# Redesigning a nanobody against a cyanobacterial coiled-coil protein

Target, a coiled coil domain-containing protein from Cyanophyceae (possibly a single domain): MANKPETKQAYEAKIKAQIDKLNAQIDEMKAKAKQAKADAAINYHKKIEELSTKRDAVKTKFQELQNSSEQAWGDVKVGFEKAWNDLHNAFDSAVSKFK

Starting binder, a 119-residue nanobody: QVQLQESGGGLVQAGGSLRLSCAASGITSNIRSVAWYRQTPGKQRERIAIIGVFSSPKYVDSVKGRFTISRDDAKNTMYLQMNSLIPEDTAVYYCNLEPYGSAKAGDFWGRGTQVTVSS

Backbone model:
Amino acid sequence: MANKPETKQAYEAKIKAQIDKLNAQIDEMKAKAKQAKADAAINYHKKIEELSTKRDAVKTKFQELQNSSEQAWGDVKVGFEKAWNDLHNAFDSAVSKFK
Amino acid sequence: QVQLQESGGGLVQAGGSLRLSCAASGITSNIRSVAWYRQTPGKQRERIAIIGVFSSPKYVDSVKGRFTISRDDAKNTMYLQMNSLIPEDTAVYYCNLEPYGSAKAGDFWGRGTQVTVSS
Repeated sequence: MANKPETKQAYEAKIKAQIDKLNAQIDEMKAKAKQAKADAAINYHKKIEELSTKRDAVKTKFQELQNSSEQAWGDVKVGFEKAWNDLHNAFDSAVSKFK
Repeated sequence: QVQLQESGGGLVQAGGSLRLSCAASGITSNIRSVAWYRQTPGKQRERIAIIGVFSSPKYVDSVKGRFTISRDDAKNTMYLQMNSLIPEDTAVYYCNLEPYGSAKAGDFWGRGTQVTVSS
């Protein structure tokens, strides 16, 4: 078998780097919100609040994964991956509206 | 500017192996999925392998068990390991990625690399 199971450490490193990119993208959206007119600013802030809430949920689930044992982390990552997908789907929707 | 560059194609005997690479530059967002496509003259481009962040790779039946897609997000590079090649695998191979977010319209594609499998 050419493919080996992904280690917990490798999985965590992959996710940490991607969380850093998301934080930078959210910061960019916050900056755009400061430049927007009143009605558009309200919509930006609502979306940024939604993204921040989902990012916090991802961060909490990531901490649970980091704290889980080597034998148990596979079960925990299912919930993390759902939270991750929810965040990114919300991000896709939000980014399309800021164009 | 986002650019994708395939490499690793060429001429190979049936039964042989090739490893295709695709290097991405200018990517500032996370990548949702990476895929390999191939195209023979006169036919539409066919997706043969795709992998997301968490999901298991998916393959069309014609390459399943012989080809392996992988991604290295730290290097923004993806790969296609092609084993047990047959002449029907002869095609131009394209890498494709879909970033998260719709700020960049459409998918990103490479220029392609020719794979030729001789009998």

Numbering runs sequentially along each chain, without an antibody scheme. The site lies on the target's helices, where nonpolar Y11, I15, F80 and W84 sit alongside polar K14, Q18, K21, E81, H88 and D92. All structures and outcomes here are computed, and none has been checked by experiment. Each round makes substitutions in the running best, initially the starting binder.

## Round 1: Y100F

The binder's Y100, in CDR3, hydrogen-bonds to target W84 and rests against target H88. Y100F is expected to weaken the complex and is dropped.

The variant has no reliable pose. Phenylalanine keeps the ring but lacks the hydroxyl, suggesting that the polar tip helps seat this loop.

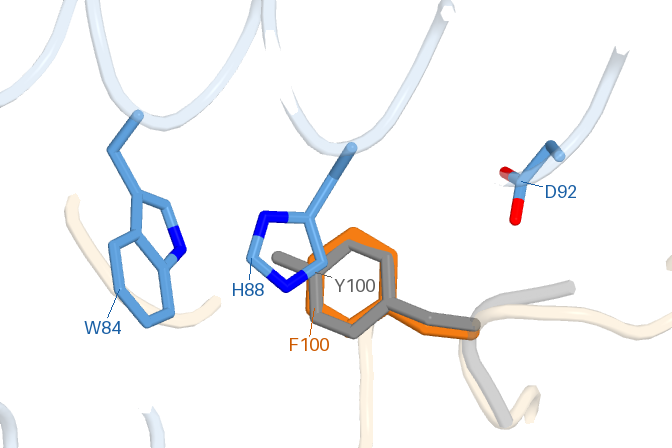
Y100F near target W84, H88 and D92, with the old side chain gray, the new one orange and target residues blue. Each close-up shows one of several predicted models, with close polar atoms joined by dashes; the discussion ignores those that don't recur across predictions.

## Round 2: F54K and A103I

The binder's F54, in CDR2, nestles among target Y11, I15, F80, E81 and W84, while its A103, in CDR3, grazes target V95 and K99. Our model estimates that F54K with A103I diminishes binding, so neither is kept.

No dependable pose emerges. A charged lysine plausibly suits the largely nonpolar patch poorly, but the two effects cannot be separated.

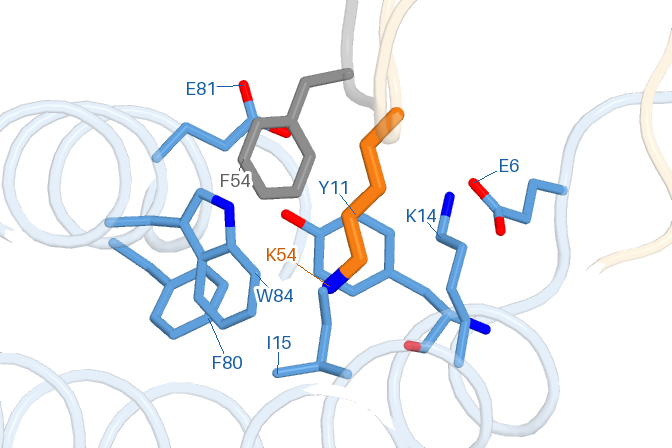
F54K, overlaid on the earlier pose, with target Y11, I15, F80, E81 and W84.

## Round 3: Y100N

Y100N replaces the binder tyrosine that contacts target W84 and H88 with a short amide. With the running best as the baseline, it lowers predicted affinity and is set aside.

The binder's placement is again uncertain. Phenylalanine offers only a ring and asparagine only polarity, so the position probably needs both, with tyrosine's reach.

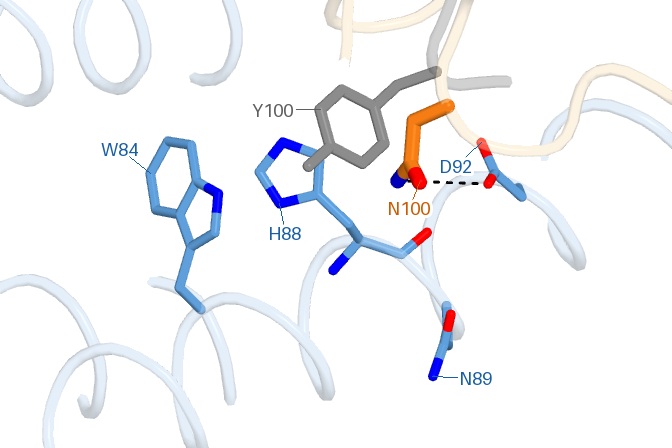
Y100N beside target W84, H88, N89 and D92.

## Round 4: N30H

The binder's N30, in CDR1, hydrogen-bonds to the backbone of target Q18 and lies against target Q18 and K21. Set against the running best, N30H shows inferior predicted binding, and N30 stays.

Without a trustworthy pose, the cause is unclear. Histidine's ring may be too bulky this close to the helix.

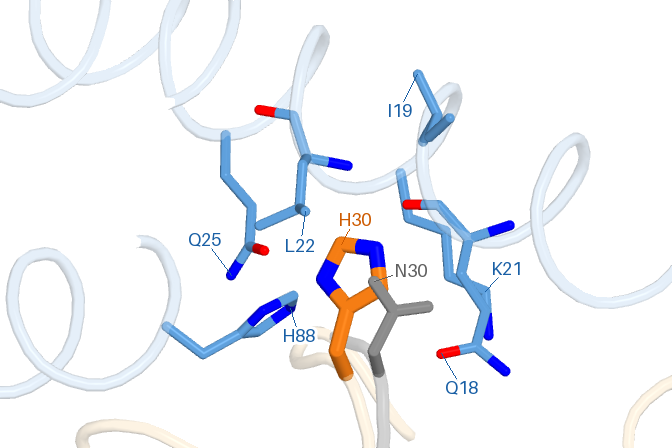
N30H, overlaid on the earlier pose, with target Q18, K21, L22, Q25 and H88.

## Round 5: S29H and A103F

The binder's S29, in CDR1, only brushes target K21 and Q25, and its A103 hardly reaches target V95 and K99. Together, S29H and A103F render the binder stickier in the prediction, and both enter the running best.

Binder H29 leans on target Q25 and hydrogen-bonds to target E28. Binder F103 settles against target E28, M29, K32, V95 and F98, and binder N30 picks up target W84. Larger side chains seem to fill unused space, with phenylalanine suiting a mostly nonpolar surface, though neither substitution can be credited alone.

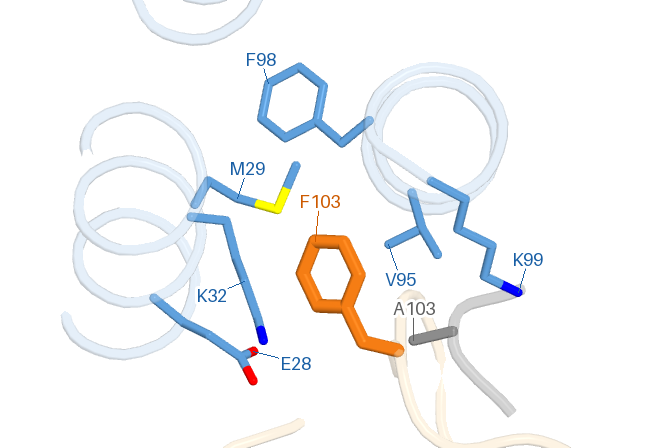
A103F among target E28, M29, K32, V95, F98 and K99.

## Round 6: T28I

The binder's T28, in CDR1, makes only glancing contact with target K21 and Q25. The binder bearing T28I is predicted to stick better than the running best and takes its place.

Binder I28 rests on target E28, while binder H29 loses its packing against target Q25. Isoleucine probably covers the hydrocarbon stem of the glutamate, showing how a charged residue can offer nonpolar surface.

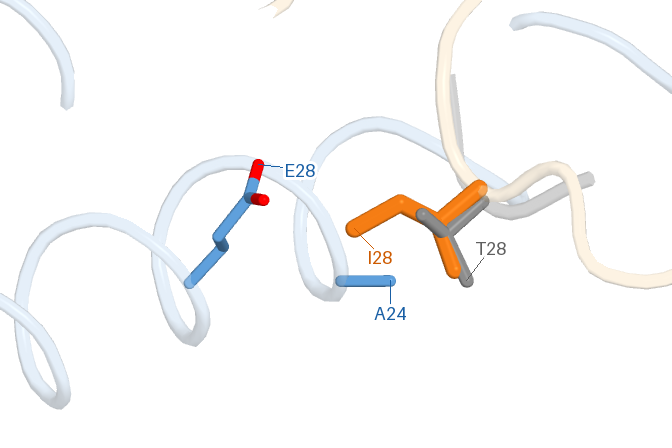
T28I next to target A24 and E28.

## Round 7: V53N and S102G

The binder's V53, in CDR2, makes a backbone hydrogen bond to target K14 and touches target Q18. Its S102, in CDR3, skims target V95. V53N with S102G is expected to weaken the complex, and the running best stands.

Binder N53 keeps the backbone bond and hydrogen-bonds to target Q18, while binder G102 bonds through its backbone to target D92. Binder I28 and Y100 gain bonds to target Q25 and W84, respectively. However, binder N30 loses target W84 and H88, and framework D73 stops packing against target Q18. These losses may outweigh the new bonds.

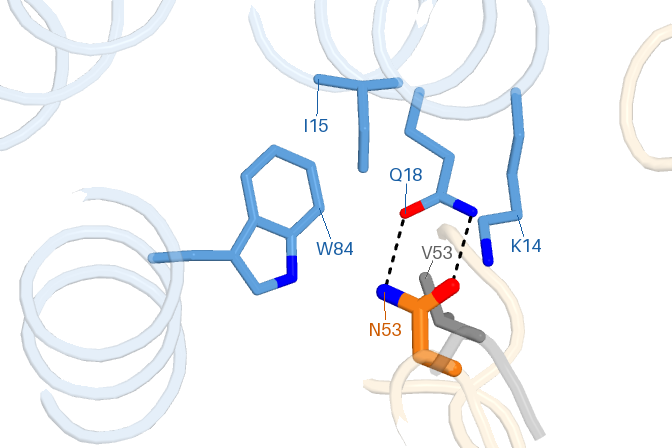
V53N with target K14, I15, Q18 and W84.

## Round 8: F54Y

F54Y adds a hydroxyl to the binder ring lodged among target Y11, I15, F80, E81 and W84. Our model estimates that it greatly diminishes binding, so F54 remains.

The variant finds no convincing pose. The patch may lack room for the hydroxyl, or bury it without a hydrogen-bond partner.

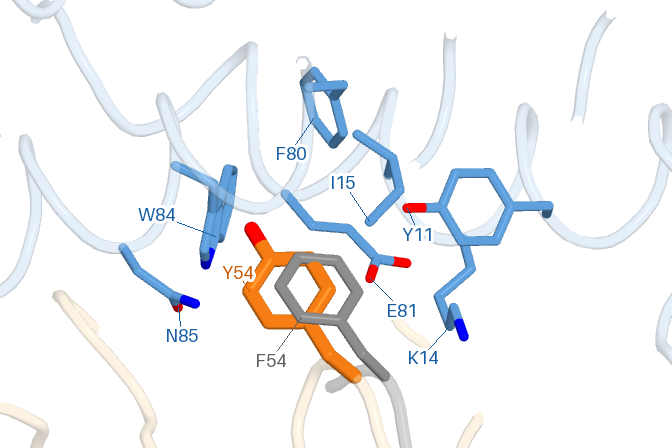
F54Y, overlaid on the earlier pose, with target Y11, I15, F80, E81 and W84.

## Round 9: N30T

The binder's N30 now touches target Q18, K21 and W84, and hydrogen-bonds to target H88 and the Q18 backbone. Relative to the running best, N30T raises predicted affinity and is carried forward.

Binder T30 fits against target Q18, W84 and H88. It hydrogen-bonds to target H88 and Q25, the latter also through a backbone bond. Binder H29 regains target Q25, binder I31 makes a backbone bond to target Q18, and binder V53 shifts its packing from target Q18 to W84. Compact threonine, offering both a hydroxyl and a methyl, likely seats the loop better than asparagine or bulky histidine.

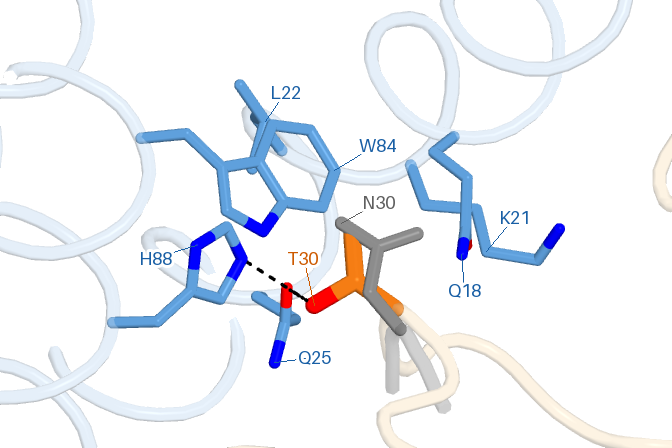
N30T among target Q18, K21, L22, Q25, W84 and H88.

## Round 10: V53N and S102G

This pair returns in the T30 background, where binder V53 has its backbone bond to target K14 and leans on target W84, and binder S102 grazes target V95. Set against the running best, the variant shows inferior predicted binding and is not kept.

Binder N53 trades target W84 for a hydrogen bond to target Q18, and binder G102 stays marginal. Binder I27 and T30 gain packing on target K21 and Q25, respectively, but binder I28 leaves target E28. Either substitution could be responsible.

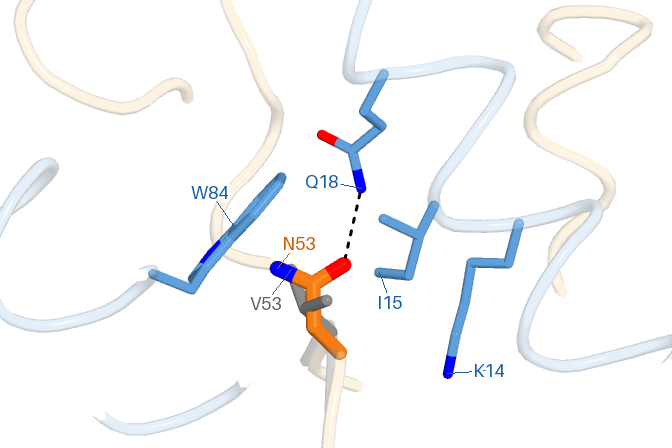
V53N beside target K14, I15, Q18 and W84.

## Round 11: S102G

S102G alone removes the binder side chain that skims target V95. It renders the binder less sticky in the prediction, so S102 stays.

Binder G102 still scarcely meets target V95, so its own contacts do not explain the result. Binder I27 and T30 gain target K21 and L22, respectively, while binder I28 loses target E28 and binder D73 its packing on target Q18. Glycine may make CDR3 too flexible, unsettling its neighbors.

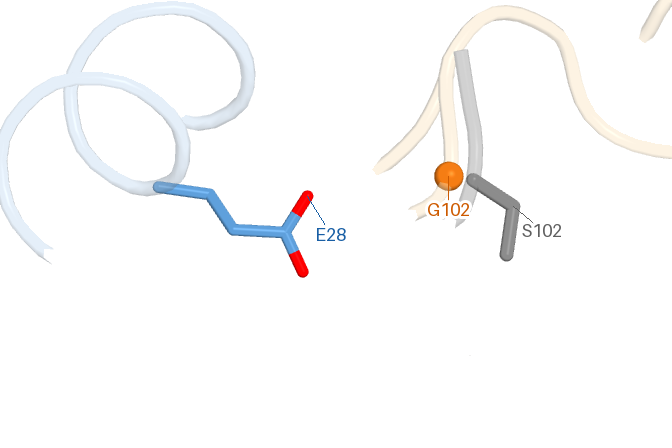
S102G, with target E28 drawn.

## Round 12: V53N

V53N alone replaces the binder valine that touches target W84 and bonds through its backbone to target K14. The binder bearing it is predicted to stick about as well as the running best, which keeps V53.

The backbone bond survives, and a hydrogen bond to target Q18 replaces the W84 contact, apparently an even trade. This points to S102G as the main liability in round 10.

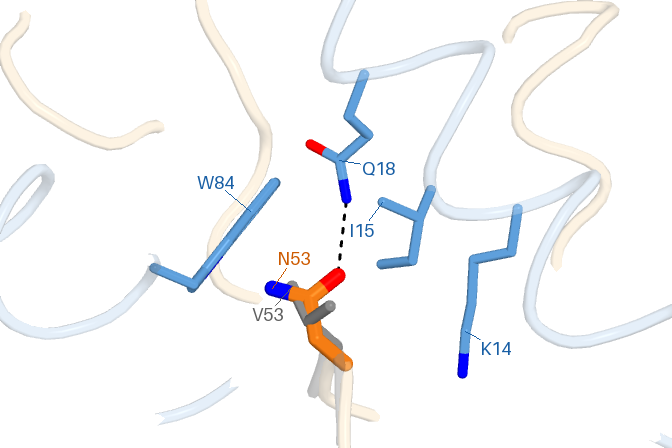
V53N near target K14, I15, Q18 and W84.

## Round 13: G101E

The binder's G101, in CDR3, makes a backbone hydrogen bond to target D92. G101E is expected to weaken the complex severely and is discarded.

Binder E101 only brushes target D92 and V95. The salt bridge from binder R32 to target D92 disappears, as do the links from binder H29 to target E28 and binder V53 to target W84. New packing on target K14, K21 and L22 does not compensate. Glutamate probably both crowds and repels the aspartate.

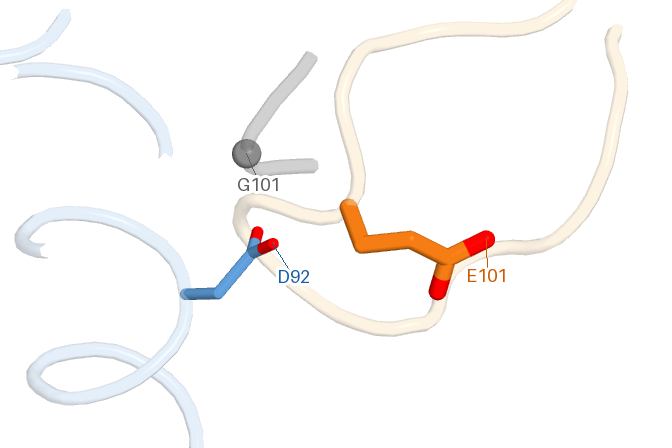
G101E near target D92, with the old binder overlaid on the new pose.

## Round 14: F54R

F54R puts a long, positive side chain in place of the binder ring held by target Y11, I15, F80, E81 and W84. Our model estimates that it sharply diminishes binding, and it is dropped.

No stable placement is found. Although target E81 could pair with a positive charge, the lysine, tyrosine and arginine variants all fit a preference for a wholly nonpolar ring.

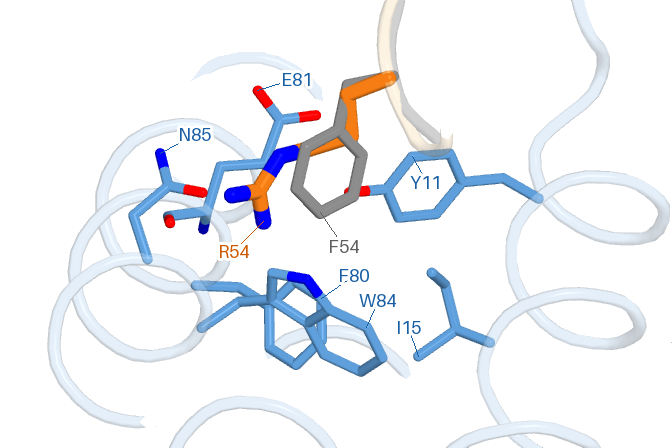
F54R, overlaid on the earlier pose, with target Y11, I15, F80, E81 and W84.

## Round 15: K104E

The binder's K104, in CDR3, has no persistent contact with the target. K104E keeps predicted affinity near the baseline, and the running best is unchanged.

Binder E104 also stays clear of the target. The position likely faces solvent, where reversing a charge matters little.

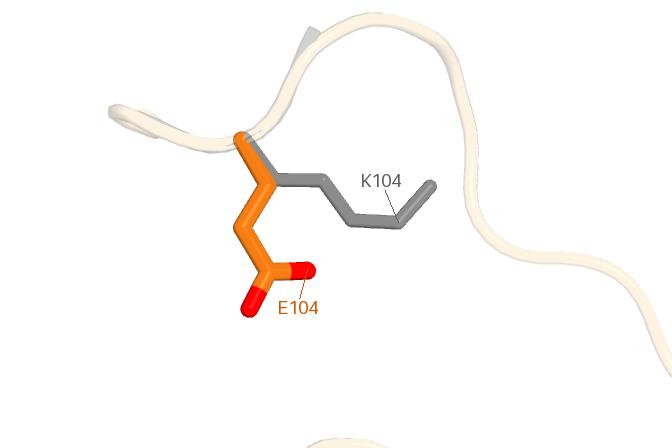
K104E, with no target residue close enough to draw.

## Round 16: R32Y

The binder's R32, in CDR1, forms a salt bridge with target D92. Set against the running best, R32Y shows far inferior predicted binding, so R32 is retained.

The pose cannot be determined with confidence. Tyrosine can donate a hydrogen bond but has no positive charge, which is probably what the aspartate requires.

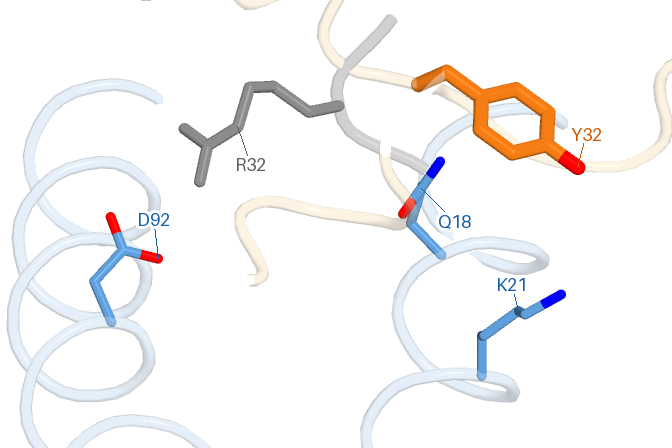
R32Y with target Q18, K21 and D92.

## Round 17: R32T

R32T swaps the binder arginine paired with target D92 for a short, neutral side chain. In the prediction it renders the binder much less sticky, and it is not adopted.

Again there is no credible pose. Large and small neutral replacements both fare badly, suggesting that the salt bridge anchors the binder.

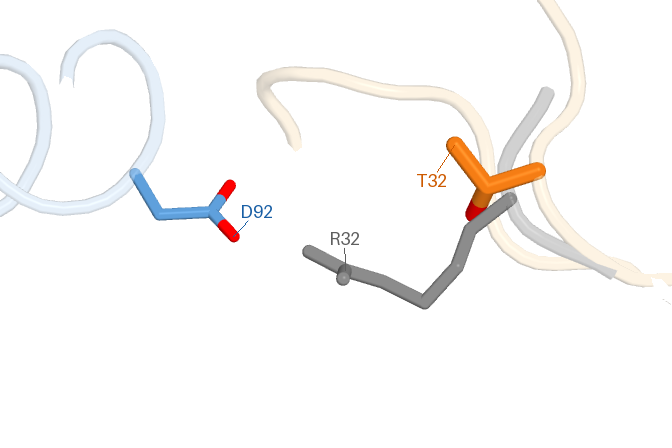
R32T, overlaid on the earlier pose, near target D92.

## The best design

The overall best comes from round 9 and carries T28I, S29H, N30T and A103F. Its predicted binding is far better than the starting binder's, though the modelled interface is only moderately confident.

Final sequence: QVQLQESGGGLVQAGGSLRLSCAASGIIHTIRSVAWYRQTPGKQRERIAIIGVFSSPKYVDSVKGRFTISRDDAKNTMYLQMNSLIPEDTAVYYCNLEPYGSFKAGDFWGRGTQVTVSS

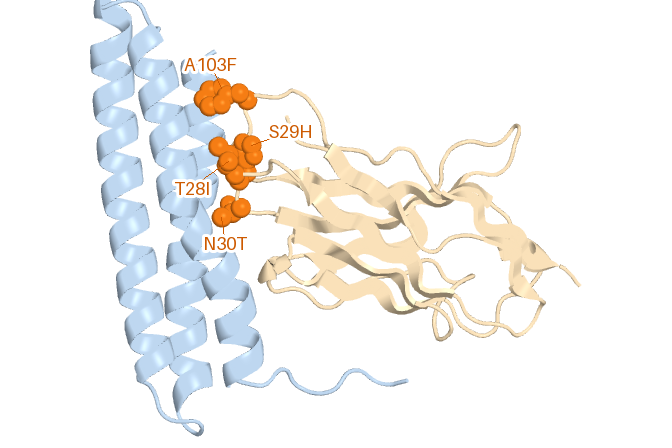
The final complex, with the target pale blue, the binder pale orange and side chains that differ from the start as orange spheres.

## What this target wants from a binder

The predictions favor keeping phenylalanine at binder position 54 for the patch around target Y11, I15, F80 and W84, and tyrosine at binder position 100 for target W84 and H88. Target D92 is best served by arginine at binder position 32 and glycine at 101.

In CDR1, they favor nonpolar isoleucine at 28 against target A24 and E28, and compact, polar threonine at 30 among target Q18, Q25, W84 and H88. Binder H29, bonding to target E28, and binder F103, covering the surface around target M29, V95 and F98, are supported only as a pair.

Binder position 53 tolerates asparagine, and 104 tolerates charge reversal. The predictions argue against a hydroxyl or positive charge at binder position 54, phenylalanine or asparagine at 100, histidine at 30, a neutral residue at 32, glutamate at 101 and glycine at 102.